# Designing a nanobody against a DUF1934 protein

The target was a DUF1934 domain-containing protein from Paucilactobacillus.

Target sequence: MAVQVKLKTTIVQDDEKQQFDFDEPGQLVQLQDIYYLRYQEGTKKIPVTFKFDTDGDIYLTRNATNRTRFQFSPNQTFETHYQSEYGLIKLAVKTLKILQEVDFKAGQGKIAIDYQLLSQNQLLGMYQIRLQFNA

Starting nanobody, numbered sequentially rather than by an antibody scheme: QVQLQESGGGLVQPGGSLRLSCAASGFTIRYSEMSWVRQAPGEGREWVSSIFLVTGDPYYADSVKGRFTIARDNVKNTLYLLMDSLKSDDTAVYYCARRINVGYDSYSWGQGTQVTVSS

The predicted pose of the binder on its target:
């Protein structure tokens, strides 16, 4: 199903704030009871996938030259490896909040994810994802 | 407005030393993954060294390990590459690069500075 994807990411590090806005065509795909939102992000057409699992967990994968895969689950922290040109860097992804207002069959959704990213128990930043898709 | 401005390149004899600088503006260098990347004539870009955001952990390509040192001055908002024991194979244009965010394949690049190692 073709959808329009709007993504805003806000990053806060001390008192410095950065925002990234994307508005891209995408596809909503269902495999069994699992929904996948796929789109190409930015001028470099980075493949991005959001997986919406049946238990309410959300997975975000960016398949650029450097690859990330984040798992979001309310009040949980998951370790992941950031694939970089100089090796694998261990990160911790601490989910603070997930809000989901979705109607996958109608191809519509609003997702809010607040999380922290850490390395070696040092806070790298506070992250806010605001995702919207509409058929 | 993000800007990266390299300096410190030049002509040097084998075994010599140079210090490259990358003055950053429009962002706080501590909160970005910063890298040095070089390109020799007729070659693709080769990763040289990176310094990770916040932790400051340095990483080096095998070809430069033990000879080059990456450093970050958070007060001057400047990235350095200290190059020792230079070889002719180190001849290249050296670029400073910023990865905008972890998990994004979006870089800001400087204009480059020429390093020439010749007897």
């Amino acid at each position: 199903m073709a959808v329009q994807v709007k993504l805003k990411t806000t990053i806060v590090q001390d008192d410095e704030k950065q925002q990234f806005d994307f508005d891209e065509p995408g596809q909503l795909v269902q495999l069994q009871d699992i929904y996948y939102l796929r789109y190409q992000e930015g001028t470099k057409k980075i493949p991005v996938t959001f997986k919406f699992d049946t238990d309410g967990d959300i997975y975000l994968t960016r398949n650029a030259t450097n690859r990330t895969r984040f798992q979001f689950s309310p009040n949980q922290t998951f370790e992941t490896h950031y694939q970089s040109e100089y090796g694998l860097i261990k990160l911790a992804v601490k989910t603070l909040k997930i809000l989901q207002e979705v109607d996958f069959k109608a191809g519509q959704g609003k997702i809010a994810i607040d999380y922290q990213l850490l390395s070696q128990n040092q806070l790298l930043g506070m992250y806010q994802i605001r995702l919207q898709f509409n058929a | 407005q993000v800007q990266l401005q390299e300096s410190g390149g030049g002509l040097v004899q084998p075994g010599g030393s140079l210090r490259l600088s990358c003055a950053a503006s429009g962002f706080t260098i501590r909160y970005s993954e910063m890298s040095w990347v070089r390109q020799a004539p007729g070659e693709g870009r080769e990763w040289v060294s990176s310094i990770f955001l916040v932790t400051g952990d340095p990483y080096y390509a095998d070809s430069v390990k033990g000879r080059f040192t990456i450093a970050r001055d958070n007060v001057k908002n400047t990235l350095y590459l200290l190059m020792d024991s230079l070889k002719s194979d180190d001849t290249a244009v050296y670029y400073c690069a910023r990865r905008i965010n972890v998990g994004y394949d979006s870089y800001s690049w400087g204009q480059g500075t020429q390093v020439t190692v010749s007897s």

All structures, and every gain, loss or tie described here, were computed rather than measured.

## 1. Tyr31 to Asn, Gly103 to Glu, Tyr107 to Met

In the binder's CDR1, Tyr31 lay against target Gln13 and hydrogen-bonded to Asp14. In CDR3, Gly103 grazed target Arg62, Thr68 and Tyr82, and Tyr107 grazed target Asn66 and Glu85. The variant ranked far below the starting design. It could not be placed reliably on the target, so no contacts explained the drop.

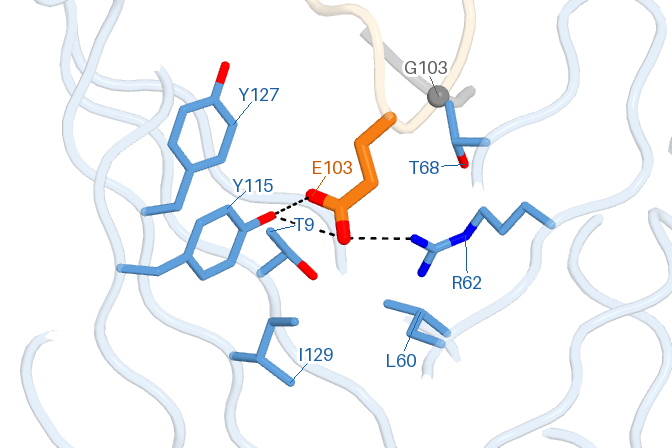
Gly103 to Glu, with the old residue gray, the new one orange and target residues, including Arg62, Thr68 and Tyr127, blue. Dashes in these pictures mark polar contacts in a single prediction; the text counts only contacts that most of the models share.

## 2. Glu33 to Ala, Asn101 to Leu, Gly103 to Glu

Glu33 in CDR1 hydrogen-bonded to target Tyr82 and Tyr86. Asn101 in CDR3 touched target Ile11 and bonded to Tyr127, while binder Gly103 made only glancing contact. This combination also ranked far lower, with no dependable binding geometry. Lost hydrogen bonds or a crowded glutamate could have been responsible.

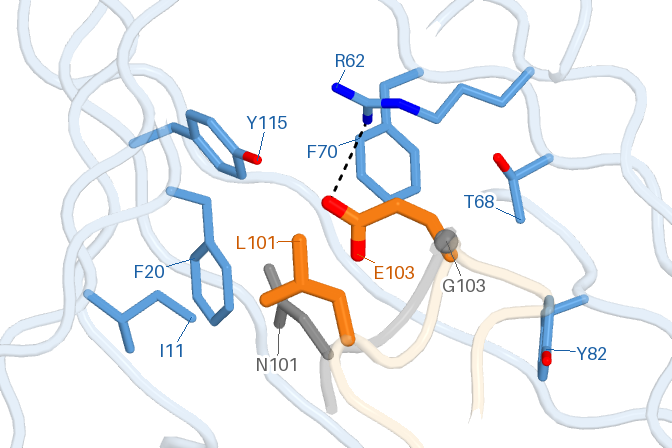
Gly103 to Glu and Asn101 to Leu, near target Ile11, Arg62 and Tyr82.

## 3. Ile100 to Arg

Ile100 in CDR3 rested against target Phe20. Arginine put the variant far below the incumbent. It formed a salt bridge with target Glu16 and hydrogen bonds to Gln13 and Gln18, but the binder shifted and its Tyr31 left target Asp14. The new polar contacts apparently did not repay the lost hydrophobic packing and the rearrangement.

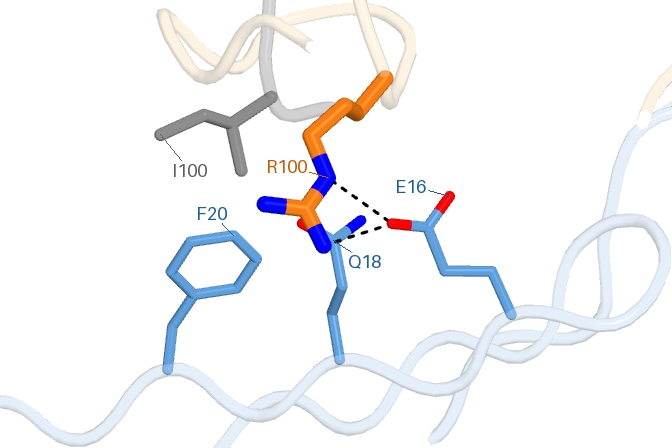
Ile100 to Arg, with target Glu16, Gln18 and Phe20.

## 4. Tyr59 to Met

The ring of Tyr59 in CDR2 met target Tyr86 and Ile89. With methionine the design ranked far lower, and its placement became uncertain. A flexible chain probably could not replace the broad, rigid aromatic surface.

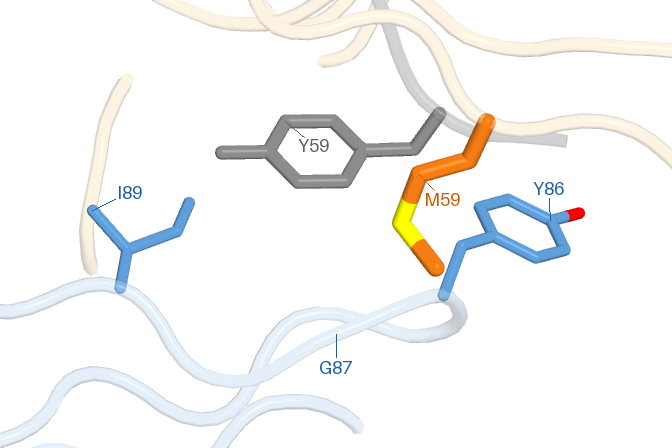
Tyr59 to Met, beside target Tyr86, Gly87 and Ile89.

## 5. Tyr31 to Gln, Val54 to Thr, Tyr107 to Ser

Tyr31 engaged target Gln13 and Asp14, Val54 in CDR2 touched target Gln122 and Leu124, and binder Tyr107 sat at the fringe. The result ranked far lower. No trustworthy complex emerged; trading three largely nonpolar surfaces for polar ones may have cost too much packing.

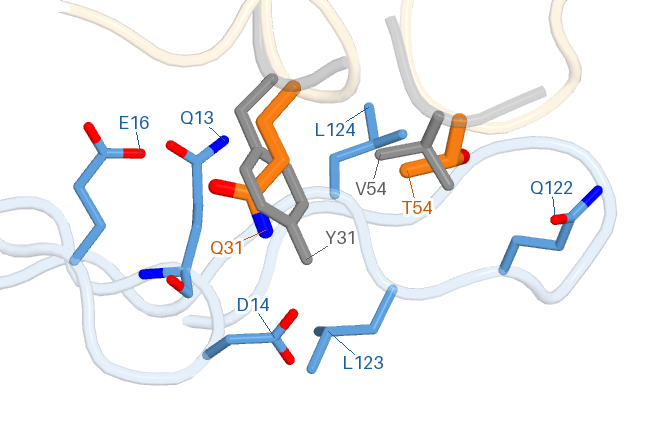
Tyr31 to Gln and Val54 to Thr, laid onto the earlier pose near target Asp14, Gln122 and Leu124.

## 6. Ser32 to Tyr

Ser32 in CDR1 had no consistent partner on the target. The variant ranked higher and became the incumbent. The new ring reached target Ile11 and Gln18, and the backbone of binder Gly26 gained a hydrogen bond to that glutamine, although binder Asp105 lost its bond to target Thr65. Tyrosine likely filled space that serine was too short to occupy.

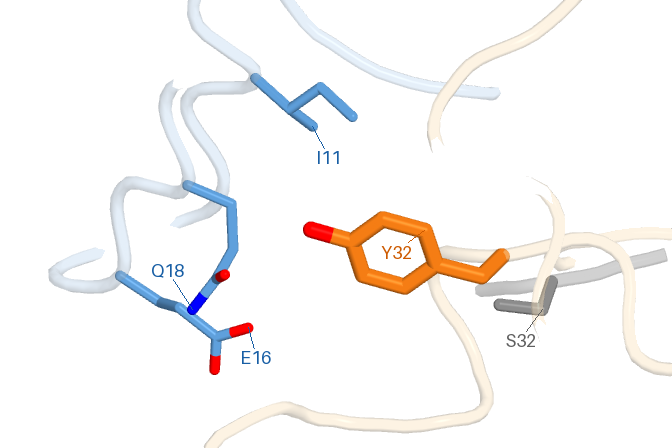
Ser32 to Tyr, with target Ile11, Glu16 and Gln18.

## 7. Tyr31 to Ile, Val54 to Pro, Val102 to Leu

Tyr31 still met target Gln13 and Asp14, Val54 met target Gln122 and Leu124, and Val102 in CDR3 lay against target Tyr82 and Leu117. Against the new incumbent, this variant ranked far lower. Ile31 and Pro54 both touched target Leu124, and Leu102 touched target Tyr82 and Leu91. The binder moved, breaking the bonds from its Thr28 to target Glu16, which may have contributed.

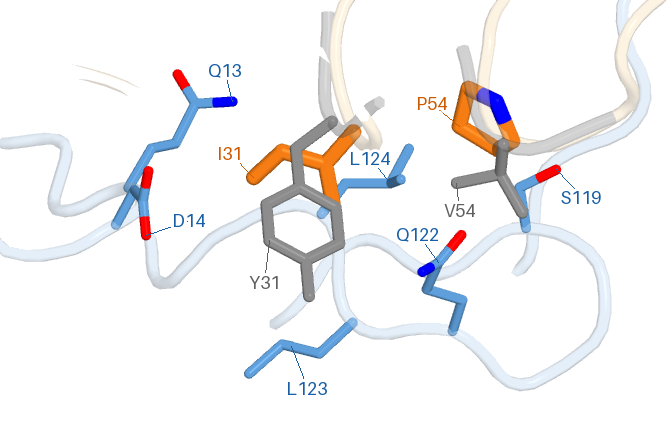
Tyr31 to Ile and Val54 to Pro near target Asp14 and Leu124, with the old binder laid onto the new pose.

## 8. Ile100 to Asp

Ile100 supplied a nonpolar contact with target Phe20. The aspartate variant ranked far lower. Asp100 only brushed target Gln18, and CDR1 lost hydrogen bonds to target Glu16, Gln18 and Tyr82. A short, charged side chain presumably left the phenylalanine poorly covered.

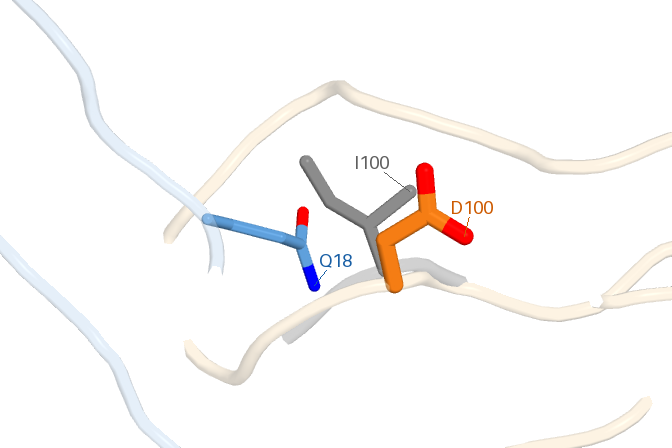
Ile100 to Asp beside target Gln18, with the old binder superposed on the new pose.

## 9. Gly26 to Leu

Gly26 in CDR1 bonded to target Gln18 through its backbone. Leucine left the ranking essentially unchanged and was not kept. The hydrogen bond persisted and the side chain found no partner, which probably explained the tie.

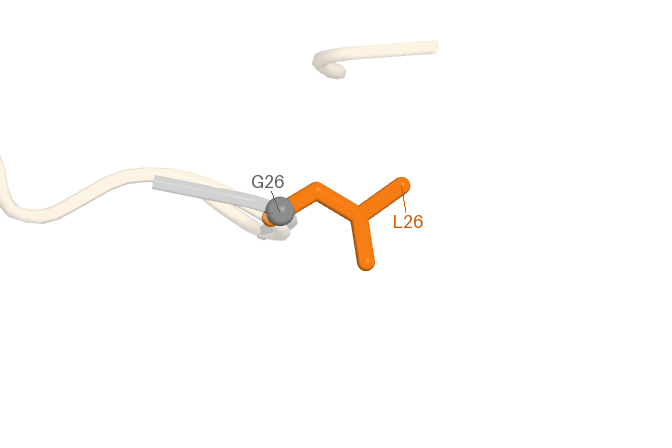
Gly26 to Leu, with no target residue close enough to be drawn.

## 10. Tyr31 to Ile

Tyr31 leaned on target Gln13 and hydrogen-bonded to Asp14. Isoleucine alone ranked far below the incumbent. It touched both residues and made a backbone bond to Gln13, but the binder slid, its Thr28 switching from target Glu16 to Asp14. Tyrosine's shape and hydrogen bonding may have helped position CDR1.

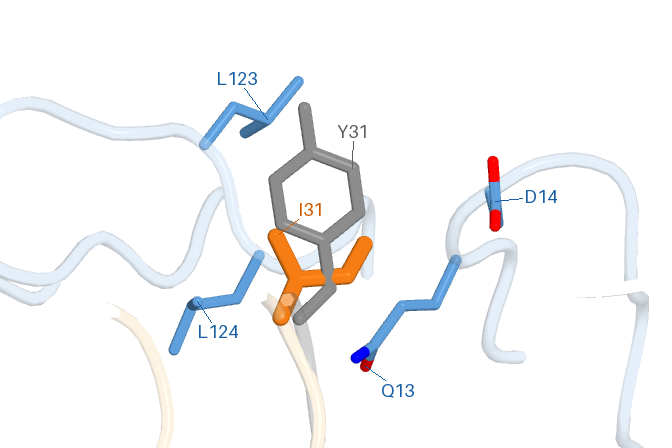
Tyr31 to Ile near target Gln13, Asp14 and Leu124, with the old binder laid onto the new pose.

## 11. Ile100 to Asp, Gly103 to Val, Ser106 to Thr

Within CDR3, Ile100 covered target Phe20, Gly103 skimmed target Arg62, Asn66, Thr68 and Tyr82, and binder Ser106 had no lasting contact. Together the substitutions ranked higher, and all three were carried forward with Tyr32.

In a shifted pose, Val103 nestled against target Arg62, Phe70 and Tyr127, with a backbone bond to the arginine. Thr106 took over target Phe20, and Asp100 made a backbone bond to target Gln18. Since Asp100 alone had ranked far lower, its companions plausibly compensated by filling a largely aromatic recess and covering Phe20 again. Their separate contributions were not tested.

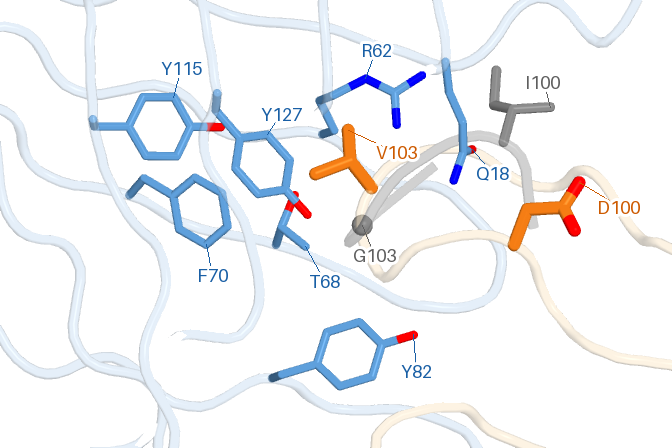
Gly103 to Val and Ile100 to Asp, with target Gln18, Arg62, Phe70 and Tyr127.

## 12. Tyr32 to Phe, Arg98 to Lys, Thr106 to Pro

Tyr32 now hydrogen-bonded to target Gln13 and Asp14, Arg98 in CDR3 paired with target Glu16, and Thr106 touched target Phe20. The variant ranked far lower. Lys98 preserved the salt bridge, but Phe32 met target Gln13 and Glu16 without hydrogen bonds, and Pro106 scarcely reached Phe20. Either the missing tyrosine hydroxyl or the lost packing could have mattered.

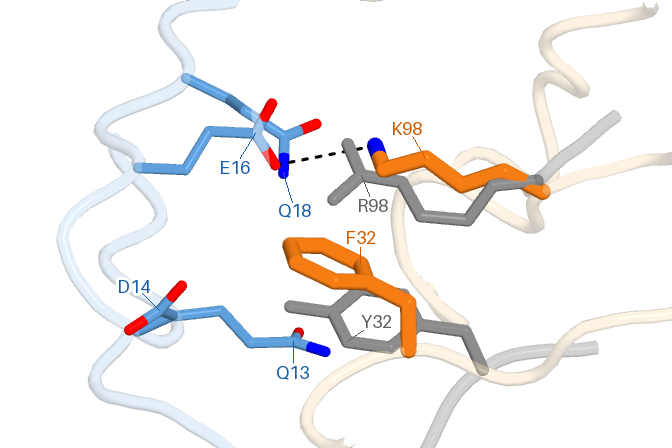
Tyr32 to Phe and Arg98 to Lys, near target Gln13, Asp14 and Glu16.

## 13. Tyr104 to Val

Tyr104 in CDR3 hydrogen-bonded to target Thr9 and spread across Ile11, Phe20, Phe22 and Arg62. Valine sent the design far down the ranking. It retained only the Phe20 contact, and the binder repositioned. Hydrophobic character alone seemed insufficient without the ring's reach across the target's strands.

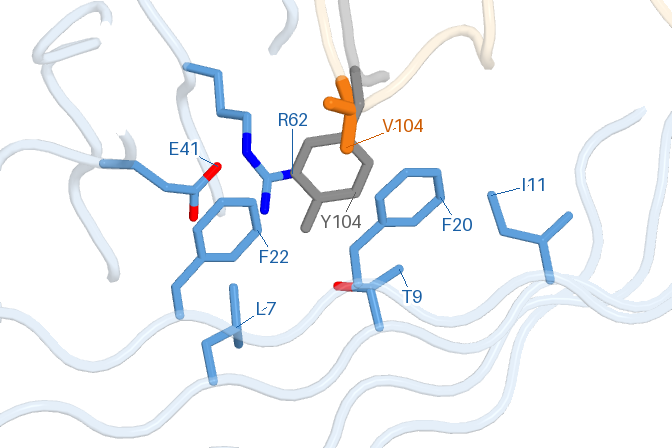
Tyr104 to Val, among target Thr9, Phe20, Phe22 and Arg62.

## 14. Glu33 to Ile

In this incumbent, Glu33 only grazed target Asn66, Tyr82 and Tyr86. The two designs ranked about level, so glutamate stayed. Ile33 gained contact with target Tyr82 while binder Phe52 moved from that ring to target Tyr86, suggesting that packing was merely redistributed.

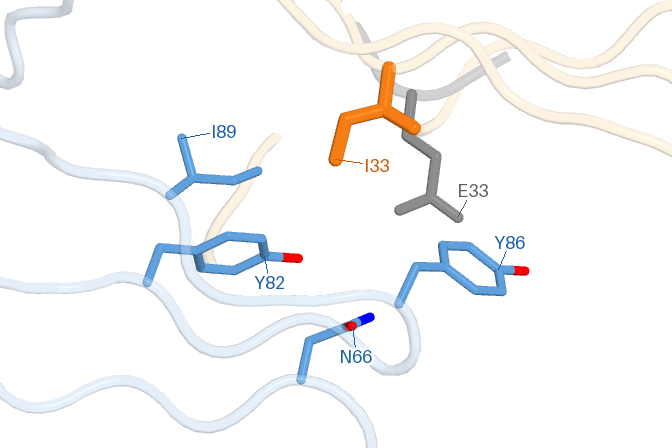
Glu33 to Ile, with target Asn66, Tyr82 and Tyr86.

## 15. Val54 to Pro

Val54 sat against Gln120 in a target loop. The proline variant ranked lower. Pro54 touched target Gln120 and Gln122, but binder Val2, Phe27 and Tyr31 lost contacts with target Glu16, Asp14 and Leu124, respectively. Local contacts did not explain the decline; proline's backbone constraint may have disturbed the wider fit.

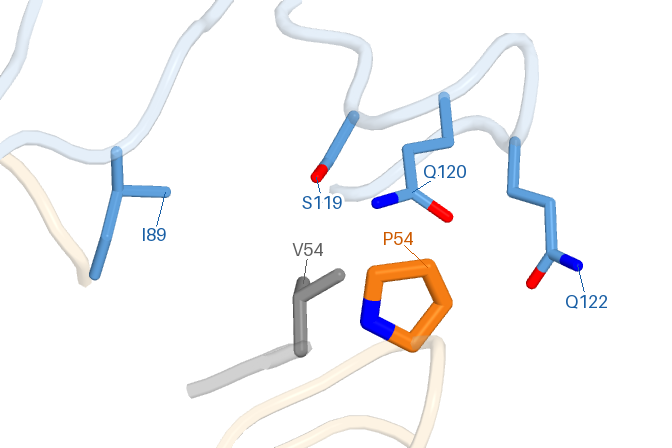
Val54 to Pro, beside target Ser119, Gln120 and Gln122.

## 16. Tyr31 to Ile, Glu33 to Phe, Asp100 to Glu

Tyr31 now lay on target Gln122 and Leu124, binder Glu33 remained marginal, and Asp100 made its backbone bond to target Gln18. This set ranked below the incumbent. Ile31 kept only target Leu124, while Phe33 reached target Tyr86 and Ile89. Glu100 added a backbone bond to target Gln13 but approached Glu16, so charge repulsion was one possible cost.

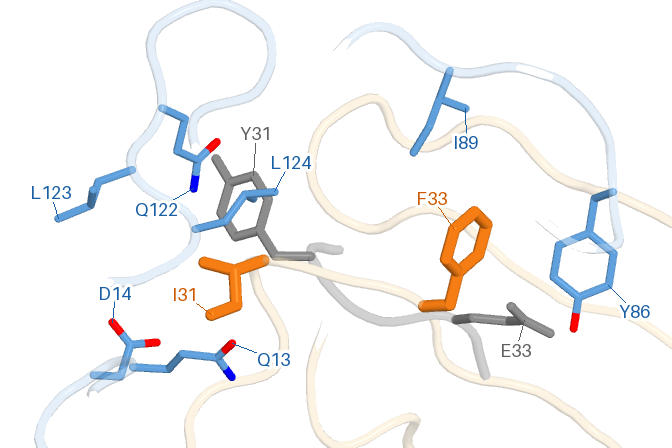
Tyr31 to Ile and Glu33 to Phe, with target Tyr86, Ile89 and Leu124.

## 17. Tyr104 to Ala

Tyr104 spanned target Thr9, Ile11, Phe20, Phe22 and Arg62. Trimmed to alanine, it gave a variant that ranked far lower. Ala104 held no stable contact and the binder shifted, much as with valine, supporting the idea that the ring anchored this pose.

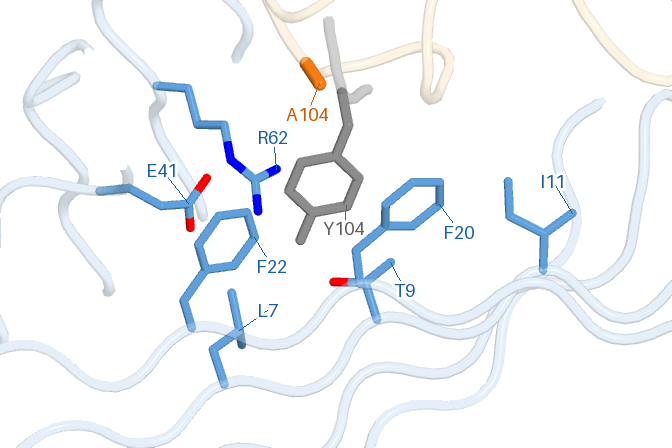
Tyr104 to Ala, among target Thr9, Ile11, Phe20 and Phe22.

## 18. Arg30 to Ser, Thr55 to Gly, Val103 to Trp

Arg30 in CDR1 brushed target Gln120, Thr55 in CDR2 brushed target Ile89, and Val103 fitted against target Arg62, Phe70 and Tyr127. The variant ranked far lower. Ser30 and Gly55 made little or no contact, whereas Trp103 kept valine's partners and added target Leu60, Thr68 and a hydrogen bond to Tyr115. Those gains did not account for the outcome. Tryptophan's bulk or glycine's flexibility may have unsettled the fit, as some CDR1 contacts disappeared.

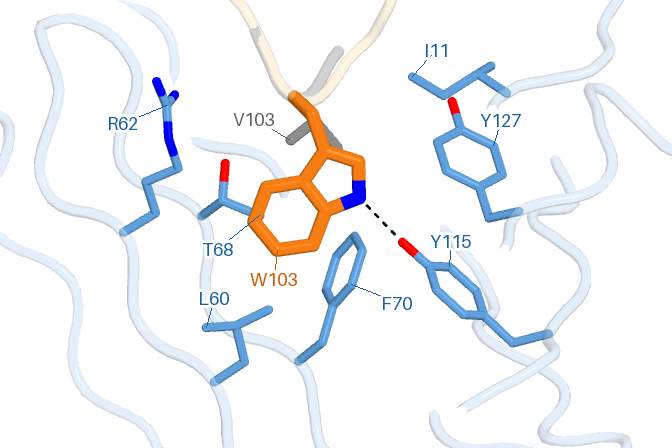
Val103 to Trp, with target Leu60, Arg62, Phe70, Tyr115 and Tyr127.

## What the predictions favored

The best design was variant 11, which ranked far above the start and had a confidently predicted interface. It carried Ser32 to Tyr, Ile100 to Asp, Gly103 to Val and Ser106 to Thr.

Final sequence: QVQLQESGGGLVQPGGSLRLSCAASGFTIRYYEMSWVRQAPGEGREWVSSIFLVTGDPYYADSVKGRFTIARDNVKNTLYLLMDSLKSDDTAVYYCARRDNVVYDTYSWGQGTQVTVSS

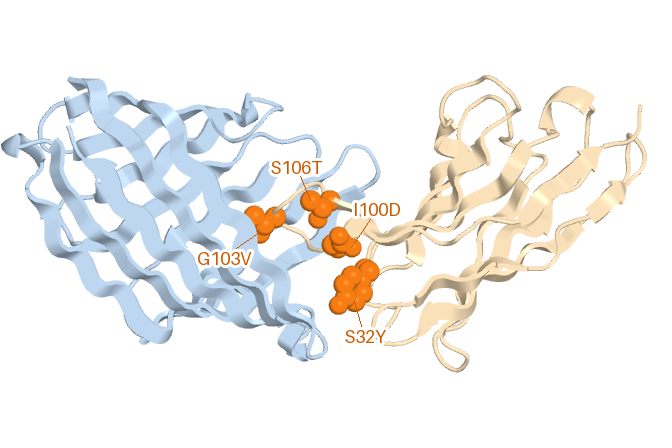
The whole final complex, with the target pale blue, the binder pale orange and side chains that differ from the start as orange spheres.

The predictions favored a CDR3 that covered the nonpolar faces of the target's strands. That meant a large aromatic at binder position 104, where tyrosine spanned target Phe20 and Phe22 and bonded to Thr9. A compact hydrophobic residue at 103 and threonine at 106 were favored as a group with Asp100. Binder Arg98 and Asp105 supplied charges complementary to target Glu16 and Lys44.

On the flanks, the models preferred tyrosine at binder positions 31, 32 and 59, finally facing target Leu124, Asp14 and Tyr86, respectively. Binder Phe52 and Leu53 covered target Tyr82 and Ile89 but were never varied, while positions 26 and 33 each tolerated an aliphatic replacement without benefit.

The predictions argued against shrinking Tyr104, replacing Tyr31 or Tyr59 with the nonaromatic residues tried, placing proline at 54, or putting a charge at 100 without compensating packing nearby. Glutamate and tryptophan at 103 also warranted caution, although each appeared only alongside other substitutions.